# A nanobody interface on an Asgard DUF2240 family protein

The nanobody covers a patch of a DUF2240 family protein from the Asgard group where a basic helix end runs into an acidic loop. Nearby strands and a second loop complete the surface. Every statement about binding here rests on computed structures and interface scores, with no experimental measurement behind it.

Target sequence: MNGRDILLILVHLFRKRGEEVKIHKAVEYLSFTCRYGTPSNIRKLLSVALEKDMISRMEDSISAKFEYGVQRLSPNQTAILRNQVVITSTNNEMH

Starting nanobody: EVQLVESGGGLVQAGGSLRLSCVASGIDVSTARLAWYRQPPGNERDWVATIAPRETYYADSVKGRFTVSRDNAKNTLYLQMNSLEPEDTATYYCWDKEYQIWGQGTLVTVSS

Predicted starting complex, target first:
Amino acid sequence: MNGRDILLILVHLFRKRGEEVKIHKAVEYLSFTCRYGTPSNIRKLLSVALEKDMISRMEDSISAKFEYGVQRLSPNQTAILRNQVVITSTNNEMH
Amino acid sequence: EVQLVESGGGLVQAGGSLRLSCVASGIDVSTARLAWYRQPPGNERDWVATIAPRETYYADSVKGRFTVSRDNAKNTLYLQMNSLEPEDTATYYCWDKEYQIWGQGTLVTVSS
Repeated sequence: MNGRDILLILVHLFRKRGEEVKIHKAVEYLSFTCRYGTPSNIRKLLSVALEKDMISRMEDSISAKFEYGVQRLSPNQTAILRNQVVITSTNNEMH
Repeated sequence: EVQLVESGGGLVQAGGSLRLSCVASGIDVSTARLAWYRQPPGNERDWVATIAPRETYYADSVKGRFTVSRDNAKNTLYLQMNSLEPEDTATYYCWDKEYQIWGQGTLVTVSS
């Protein structure tokens, strides 16, 4: 999974769930509502995002370090990512 | 000193309306990215709305009922809540993205 796909997923998260999102709520939303992948793979995605300095963490919450402006997420862009989140680059899960 | 102070909470019957205020100090409301959150009793904080210079976003659960706005002259953020439901009962907080600070909160109770 490339950095552009990670960015699109994070834009979707913060546009729909707000400026500061609790980690377990982010995982719940992206896994079960959006169906991007399993909770384990989503937690690995968040760890990769943190390592790449795309998000910041404060206690049990995350915030974007990028601007996610007014650009709309098209339904087609998010649909092609359904069930596509598989993270093999790390075993670290954000909790 | 950077500070946010909410006010305007209270008891209101279902179907009613209420306007919350958030007075900012040390933050210029006209250029800030500010948000409203709420914490229902016994639950975690949930996002309600965001306002920035050129954009406004709402959680799906409040869209069409709540309106966020600002008065730059008073350096104040508002949340107008209409068609209130018992599920809107919560402590409401304002939040600033730059400093990542919270106000102390104001309690809204919606009775059936």

Numbering is sequential along each chain and follows no antibody scheme. Residues are the nanobody's unless marked as the target's. The starting nanobody is the current lead until a design improves on it.

## The acidic loop and the strands beside it

Lys97→Tyr/Gln100→Thr is inferior to the current lead by the score. In CDR3, Lys97 forms a salt bridge with target Glu19 and a hydrogen bond to the backbone of target Ala64, while Gln100 rests on target Met58. The mutant cannot be placed reliably. Losing the positive charge is a plausible cause, though neither mutation is isolated.

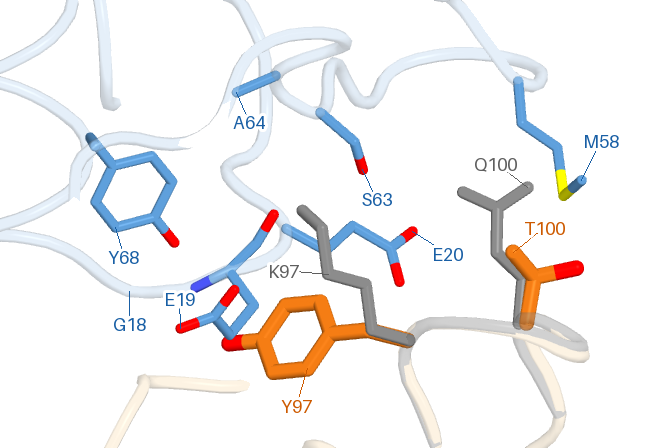
Lys97→Tyr/Gln100→Thr overlaid on the lead's pose near target Glu19, Met58 and Ala64, with old side chains gray, new ones orange and target residues blue. Dashes in these pictures mark polar contacts in a single prediction; some don't hold up in repeat predictions, and the text doesn't count them.

Ala35→Ile/Tyr57→His lowers predicted affinity. Ala35 in CDR1 only grazes target Glu19, and Tyr57 in CDR2 lies against target Arg15. No dependable complex emerges to show whether the bulkier isoleucine or the smaller, more polar ring is responsible.

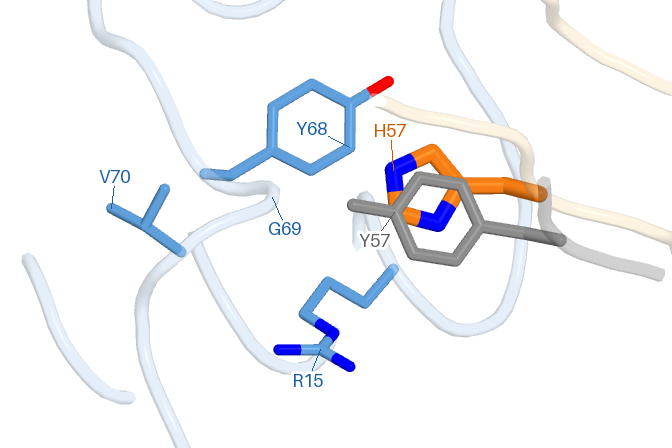
Tyr57→His with target Arg15 and Tyr68.

Gln100→Asn leaves predicted affinity about unchanged, and the current lead stays. The shorter amide hardly reaches target Met58, and hydrogen bonds from Thr50 to target Glu19 and from Trp95 to target Glu20 disappear. These contacts seem to contribute little.

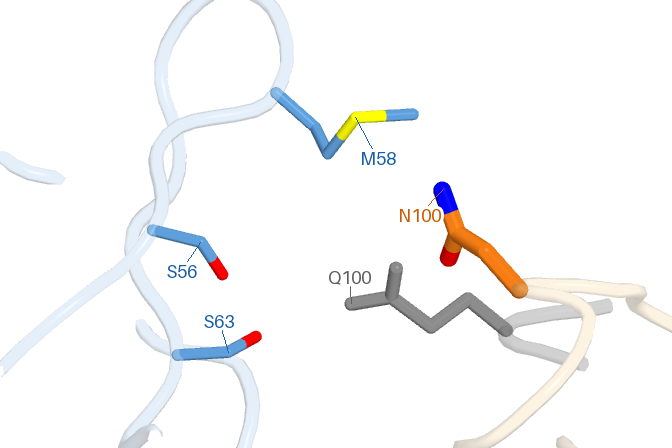
Gln100→Asn with target Ser56, Met58 and Ser63.

Glu55→Arg/Lys97→Tyr is less likely to bind, by the model. Glu55 in CDR2 touches target Gly69 in the lead, but the mutant's position is uncertain. Tyrosine cannot replace the salt bridge from Lys97 to target Glu19, and a positive charge added at position 55 apparently does not compensate.

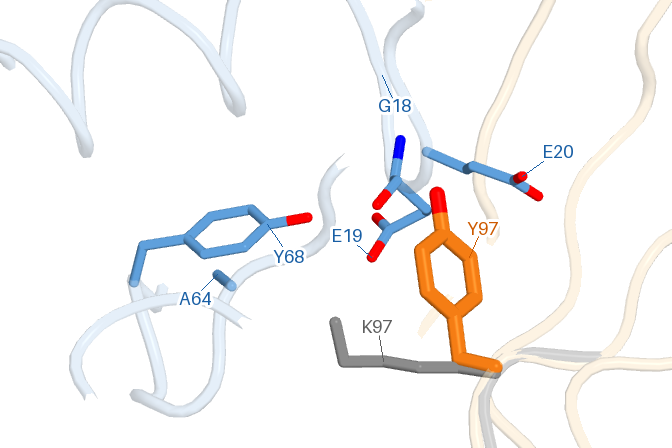
Lys97→Tyr overlaid on the lead's pose near target Glu19 and Ala64.

Predicted affinity is lower with Arg33→Leu/Gln100→Leu. Arg33 in CDR1 lies along target Glu19 and pairs with its charge, while Gln100 meets target Met58. The new contacts are unresolved, but leucine should suit a methionine better than a carboxylate, making position 33 the likelier cause.

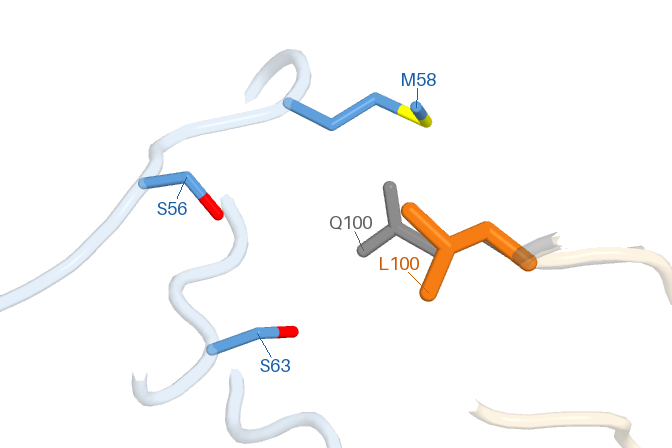
Gln100→Leu overlaid on the lead's pose near target Met58.

## CDR2, the helix end and the second loop

Thr50→Pro/Tyr57→Glu is inferior by the score. Proline lacks the hydroxyl that Thr50 offers target Glu19 and may distort the backbone. Glutamate could in principle pair with target Arg15, where Tyr57 rests, but the model finds no convincing arrangement.

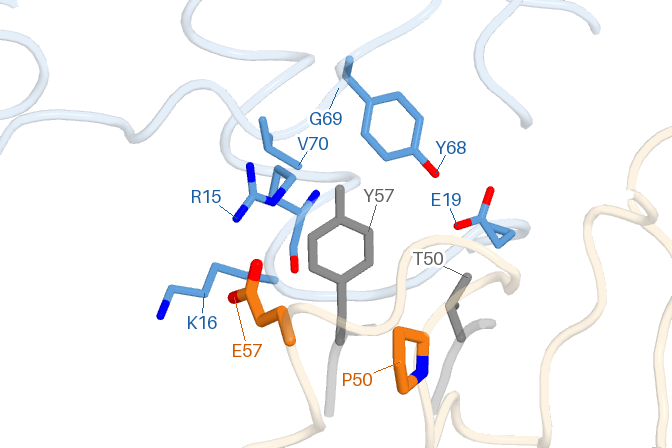
Thr50→Pro/Tyr57→Glu overlaid on the lead's pose near target Arg15, Glu19 and Tyr68.

With Glu55→Trp/Trp95→His, the nanobody is less likely to bind, by the model. Trp95 in CDR3 covers target Glu19 and Glu20 and donates a hydrogen bond to the latter. Histidine may cover too little of that loop, or tryptophan may fit poorly by target Gly69. Without a reliable structure, both remain possible.

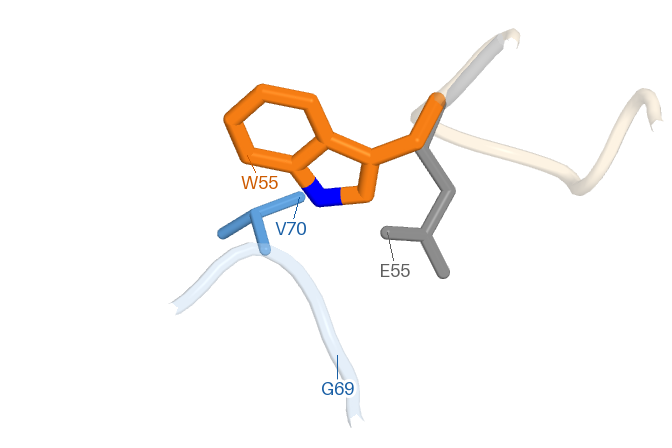
Glu55→Trp overlaid on the lead's pose near target Gly69 and Val70.

Glu55→Thr/Tyr57→Leu raises predicted affinity and becomes the current lead. Thr55 keeps the contact with target Gly69, while Leu57 sits against target Tyr68, whereas Tyr57 lay on target Arg15. The gain may come from this hydrophobic contact, from removing a negative charge near target Glu67, or from both.

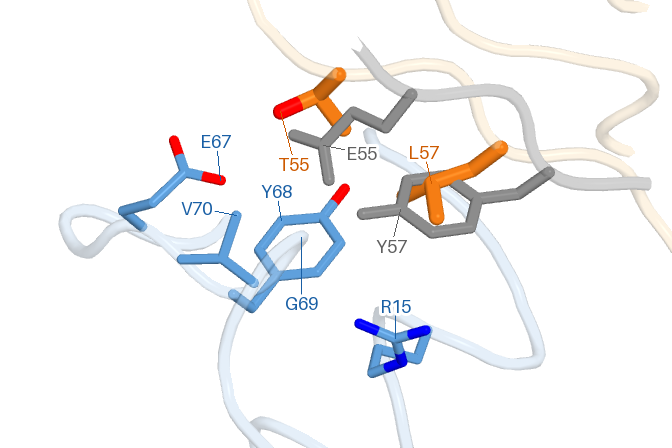
Glu55→Thr/Tyr57→Leu with target Arg15, Glu67, Tyr68 and Gly69.

Ala35→Tyr/Leu57→Ile is far inferior by the score. The model cannot settle on a placement. A large ring may not fit where alanine just reaches target Glu19, and isoleucine, which branches closer to the backbone, may not reproduce leucine's fit on target Tyr68.

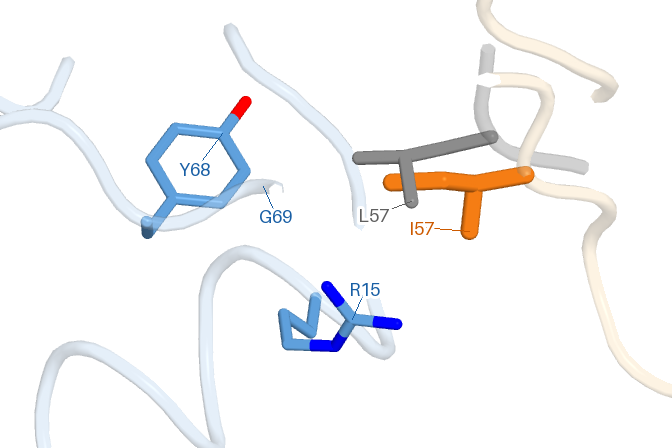
Leu57→Ile with target Arg15, Tyr68 and Gly69.

## The charged centre and the CDR3 edge

Thr50→Asn/Lys97→Ile has much lower predicted affinity. In the current lead, Thr50 hydrogen-bonds to target Glu19 and Lys97 to the backbone of target Ala64. The mutant gives no trustworthy complex, perhaps because isoleucine brings neither a side-chain donor nor a charge to this polar site.

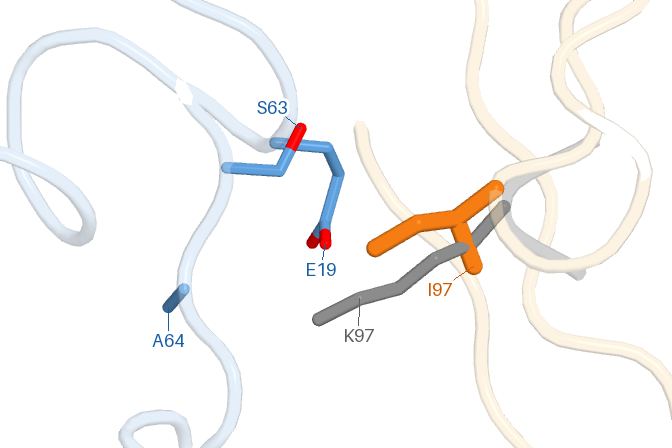
Lys97→Ile overlaid on the lead's pose near target Glu19, Ser63 and Ala64.

Leu57→Tyr/Lys97→His is far less likely to bind, by the model. It gives up the leucine on target Tyr68, and histidine, shorter than lysine and mostly neutral, probably cannot reach the backbone of target Ala64. The predicted complex is too uncertain to confirm either effect.

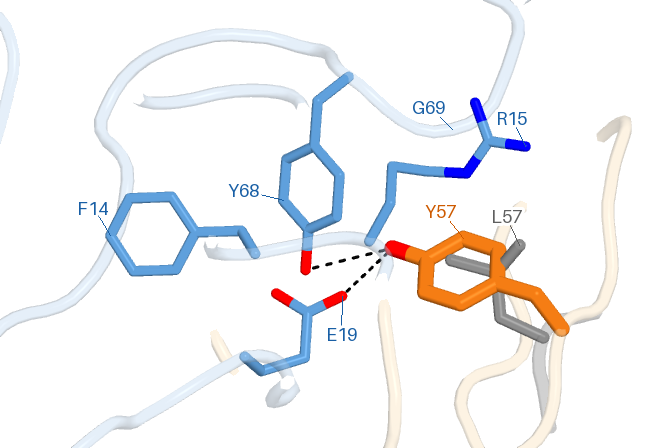
Leu57→Tyr with target Arg15, Glu19 and Tyr68.

Arg33→Lys is superior by the score and is carried forward. Lysine keeps both salt bridges that arginine makes in the preceding lead, to target Glu19 and Glu67. Elsewhere, Trp47 gains contact with target Arg15 and Lys97 with target Glu19, while Tyr37 and Thr50 lose hydrogen bonds to target Glu19 and Glu44 leaves target Lys22. The smaller charged group may let the interface settle differently, but the contacts do not clearly explain the gain.

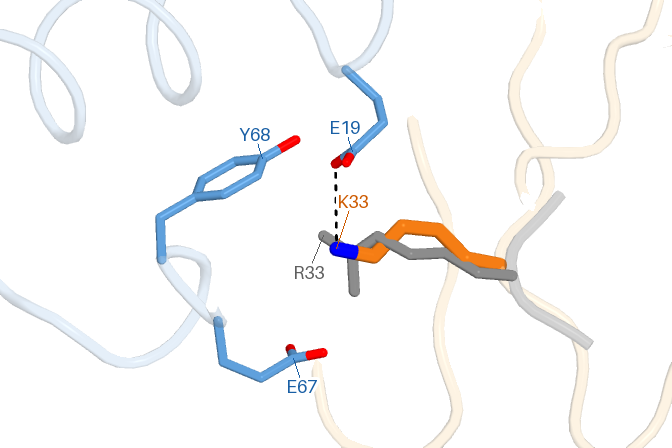
Arg33→Lys with target Glu19, Glu67 and Tyr68.

Predicted affinity is much lower for Lys33→Arg/Gln100→Glu. Both positions keep their partners, and Thr50 regains contact with target Glu19, but Trp47 separates from target Arg15 and Leu57 from target Tyr68. The return to arginine probably accounts for part of the drop, and a new charge against hydrophobic target Met58 may add to it.

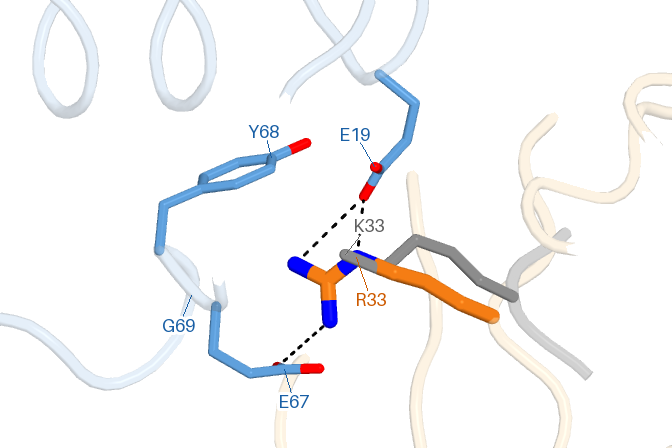
Lys33→Arg with target Glu19, Glu67 and Tyr68.

Gln100→Ile is about level with the current lead by the score and is not kept. Isoleucine rests on target Met58 as glutamine does. Arg45 gains a salt bridge to target Glu20 but also approaches the like-charged target Lys22, and Trp47 loses target Arg15. A more hydrophobic side chain here seems to bring no net benefit.

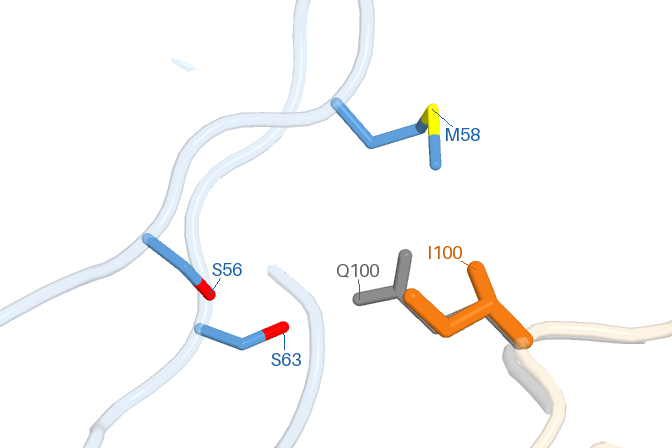
Gln100→Ile with target Ser56, Met58 and Ser63.

## The glutamates of the two target loops

Arg54→Asn/Thr55→Tyr is more likely to bind, by the model, and becomes the current lead. Where Thr55 touches only target Gly69, Tyr55 spreads across target Glu67, Gly69 and Val70 and hydrogen-bonds to that glutamate. Neither residue at position 54 makes a lasting contact. The tyrosine is therefore the likelier source of the gain, although this design does not separate the two mutations.

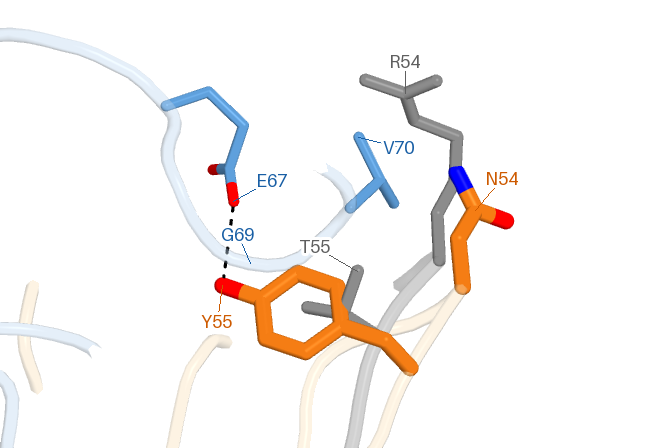
Arg54→Asn/Thr55→Tyr with target Glu67, Gly69 and Val70.

Tyr55→Glu/Lys97→Arg is far inferior by the score. Arg97 reproduces lysine's contacts with target Glu19 and Ala64, but Glu55 loses the ring's contacts and puts a negative charge beside target Glu67. Lys33 also loses its salt bridge to that residue, and Leu57 its contact with target Arg15. Repulsion at position 55 is a reasonable explanation, though a cost from arginine cannot be excluded.

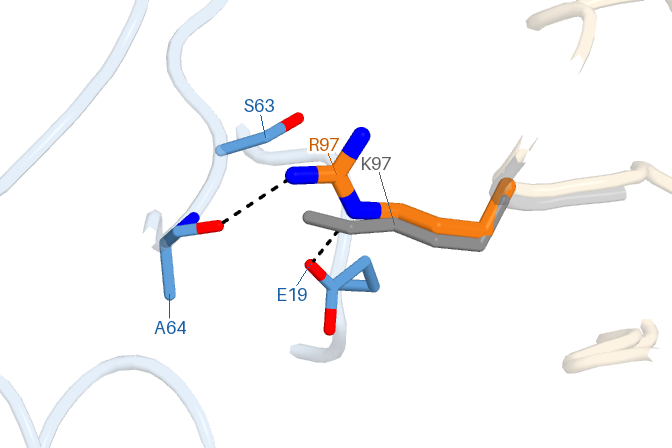
Lys97→Arg with target Glu19, Ser63 and Ala64.

Lys33→Asn lowers predicted affinity. The short, neutral amide only brushes target Glu19, and the salt bridges to target Glu19 and Glu67 are gone. This single mutation suggests that position 33 needs the reach and charge to link the two loops.

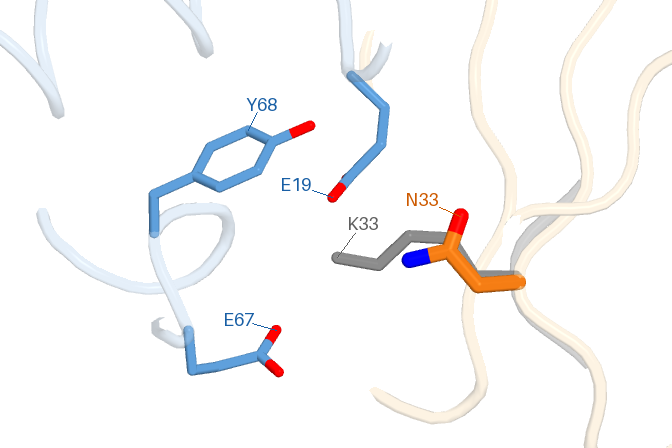
Lys33→Asn with target Glu19, Glu67 and Tyr68.

Tyr55→Ile makes binding less likely, by the model. Isoleucine retains contact with target Gly69 but misses target Glu67 and Val70. Hydrophobicity alone appears insufficient, which supports a role for tyrosine's broad ring and hydroxyl.

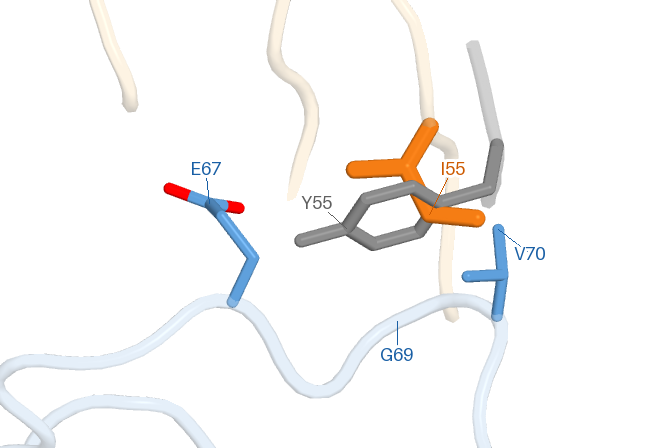
Tyr55→Ile with target Glu67, Gly69 and Val70.

For Trp95→Tyr/Lys97→Leu, predicted affinity is much lower. Tyr95 hydrogen-bonds to target Glu20 but lacks tryptophan's packing across the acidic loop. Leu97 still touches target Glu19, without the salt bridge or the hydrogen bond to target Ala64. Lys33 also disengages from target Glu19 and Leu57 from target Tyr68, so the two mutations seem to loosen the wider interface.

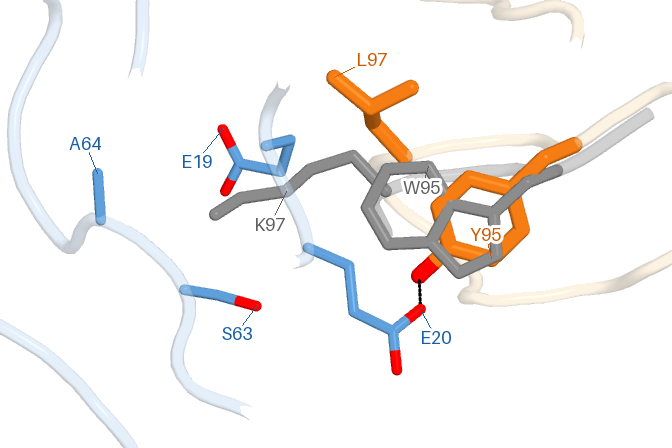
Trp95→Tyr/Lys97→Leu with target Glu19, Glu20 and Ala64.

## The whole interface

The best design overall carries Arg33→Lys/Arg54→Asn/Glu55→Tyr/Tyr57→Leu relative to the start, and its predicted affinity is far higher. Its interface is modelled with confidence.

Final nanobody: EVQLVESGGGLVQAGGSLRLSCVASGIDVSTAKLAWYRQPPGNERDWVATIAPNYTLYADSVKGRFTVSRDNAKNTLYLQMNSLEPEDTATYYCWDKEYQIWGQGTLVTVSS

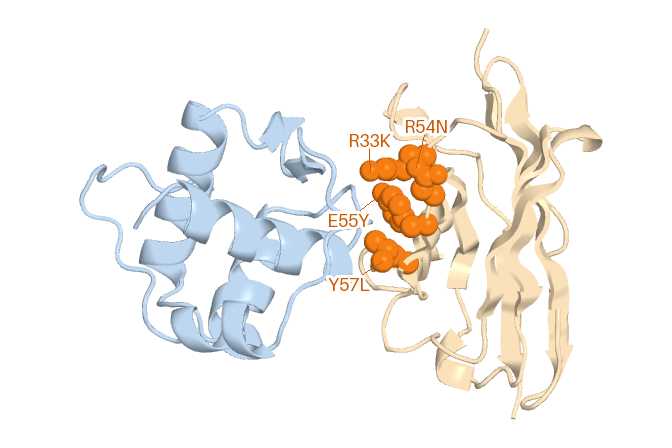
The final complex, with the target pale blue, the nanobody pale orange and side chains that differ from the start shown as orange spheres.

The predictions favor long, positively charged side chains around target Glu19. Lys33 links it to target Glu67 and does better than arginine or asparagine. Lys97 pairs with target Glu19 and reaches the backbone of target Ala64. Every design replacing Lys97 or the broad ring of Trp95 fares worse, although each also carries a second mutation.

Along the second loop, the model prefers a hydrogen-bonding aromatic residue, Tyr55, over target Glu67, Gly69 and Val70, with hydrophobic Leu57 against target Arg15 and Tyr68. The framework supplies further contacts that no mutation tests: Trp47 covers target Lys16 to Gly18, Tyr37 bonds to the backbone of target Glu20, Glu44 bonds to target His24, and Asp60 pairs with target Lys16. Position 100, beside target Met58, accepts glutamine, asparagine or isoleucine about equally.

The predictions argue against neutral residues at positions 33 and 97, an acidic residue at 55 and a smaller ring at 95. More tentatively, they disfavor added bulk at position 35, proline or asparagine at 50, and a negative charge at 100.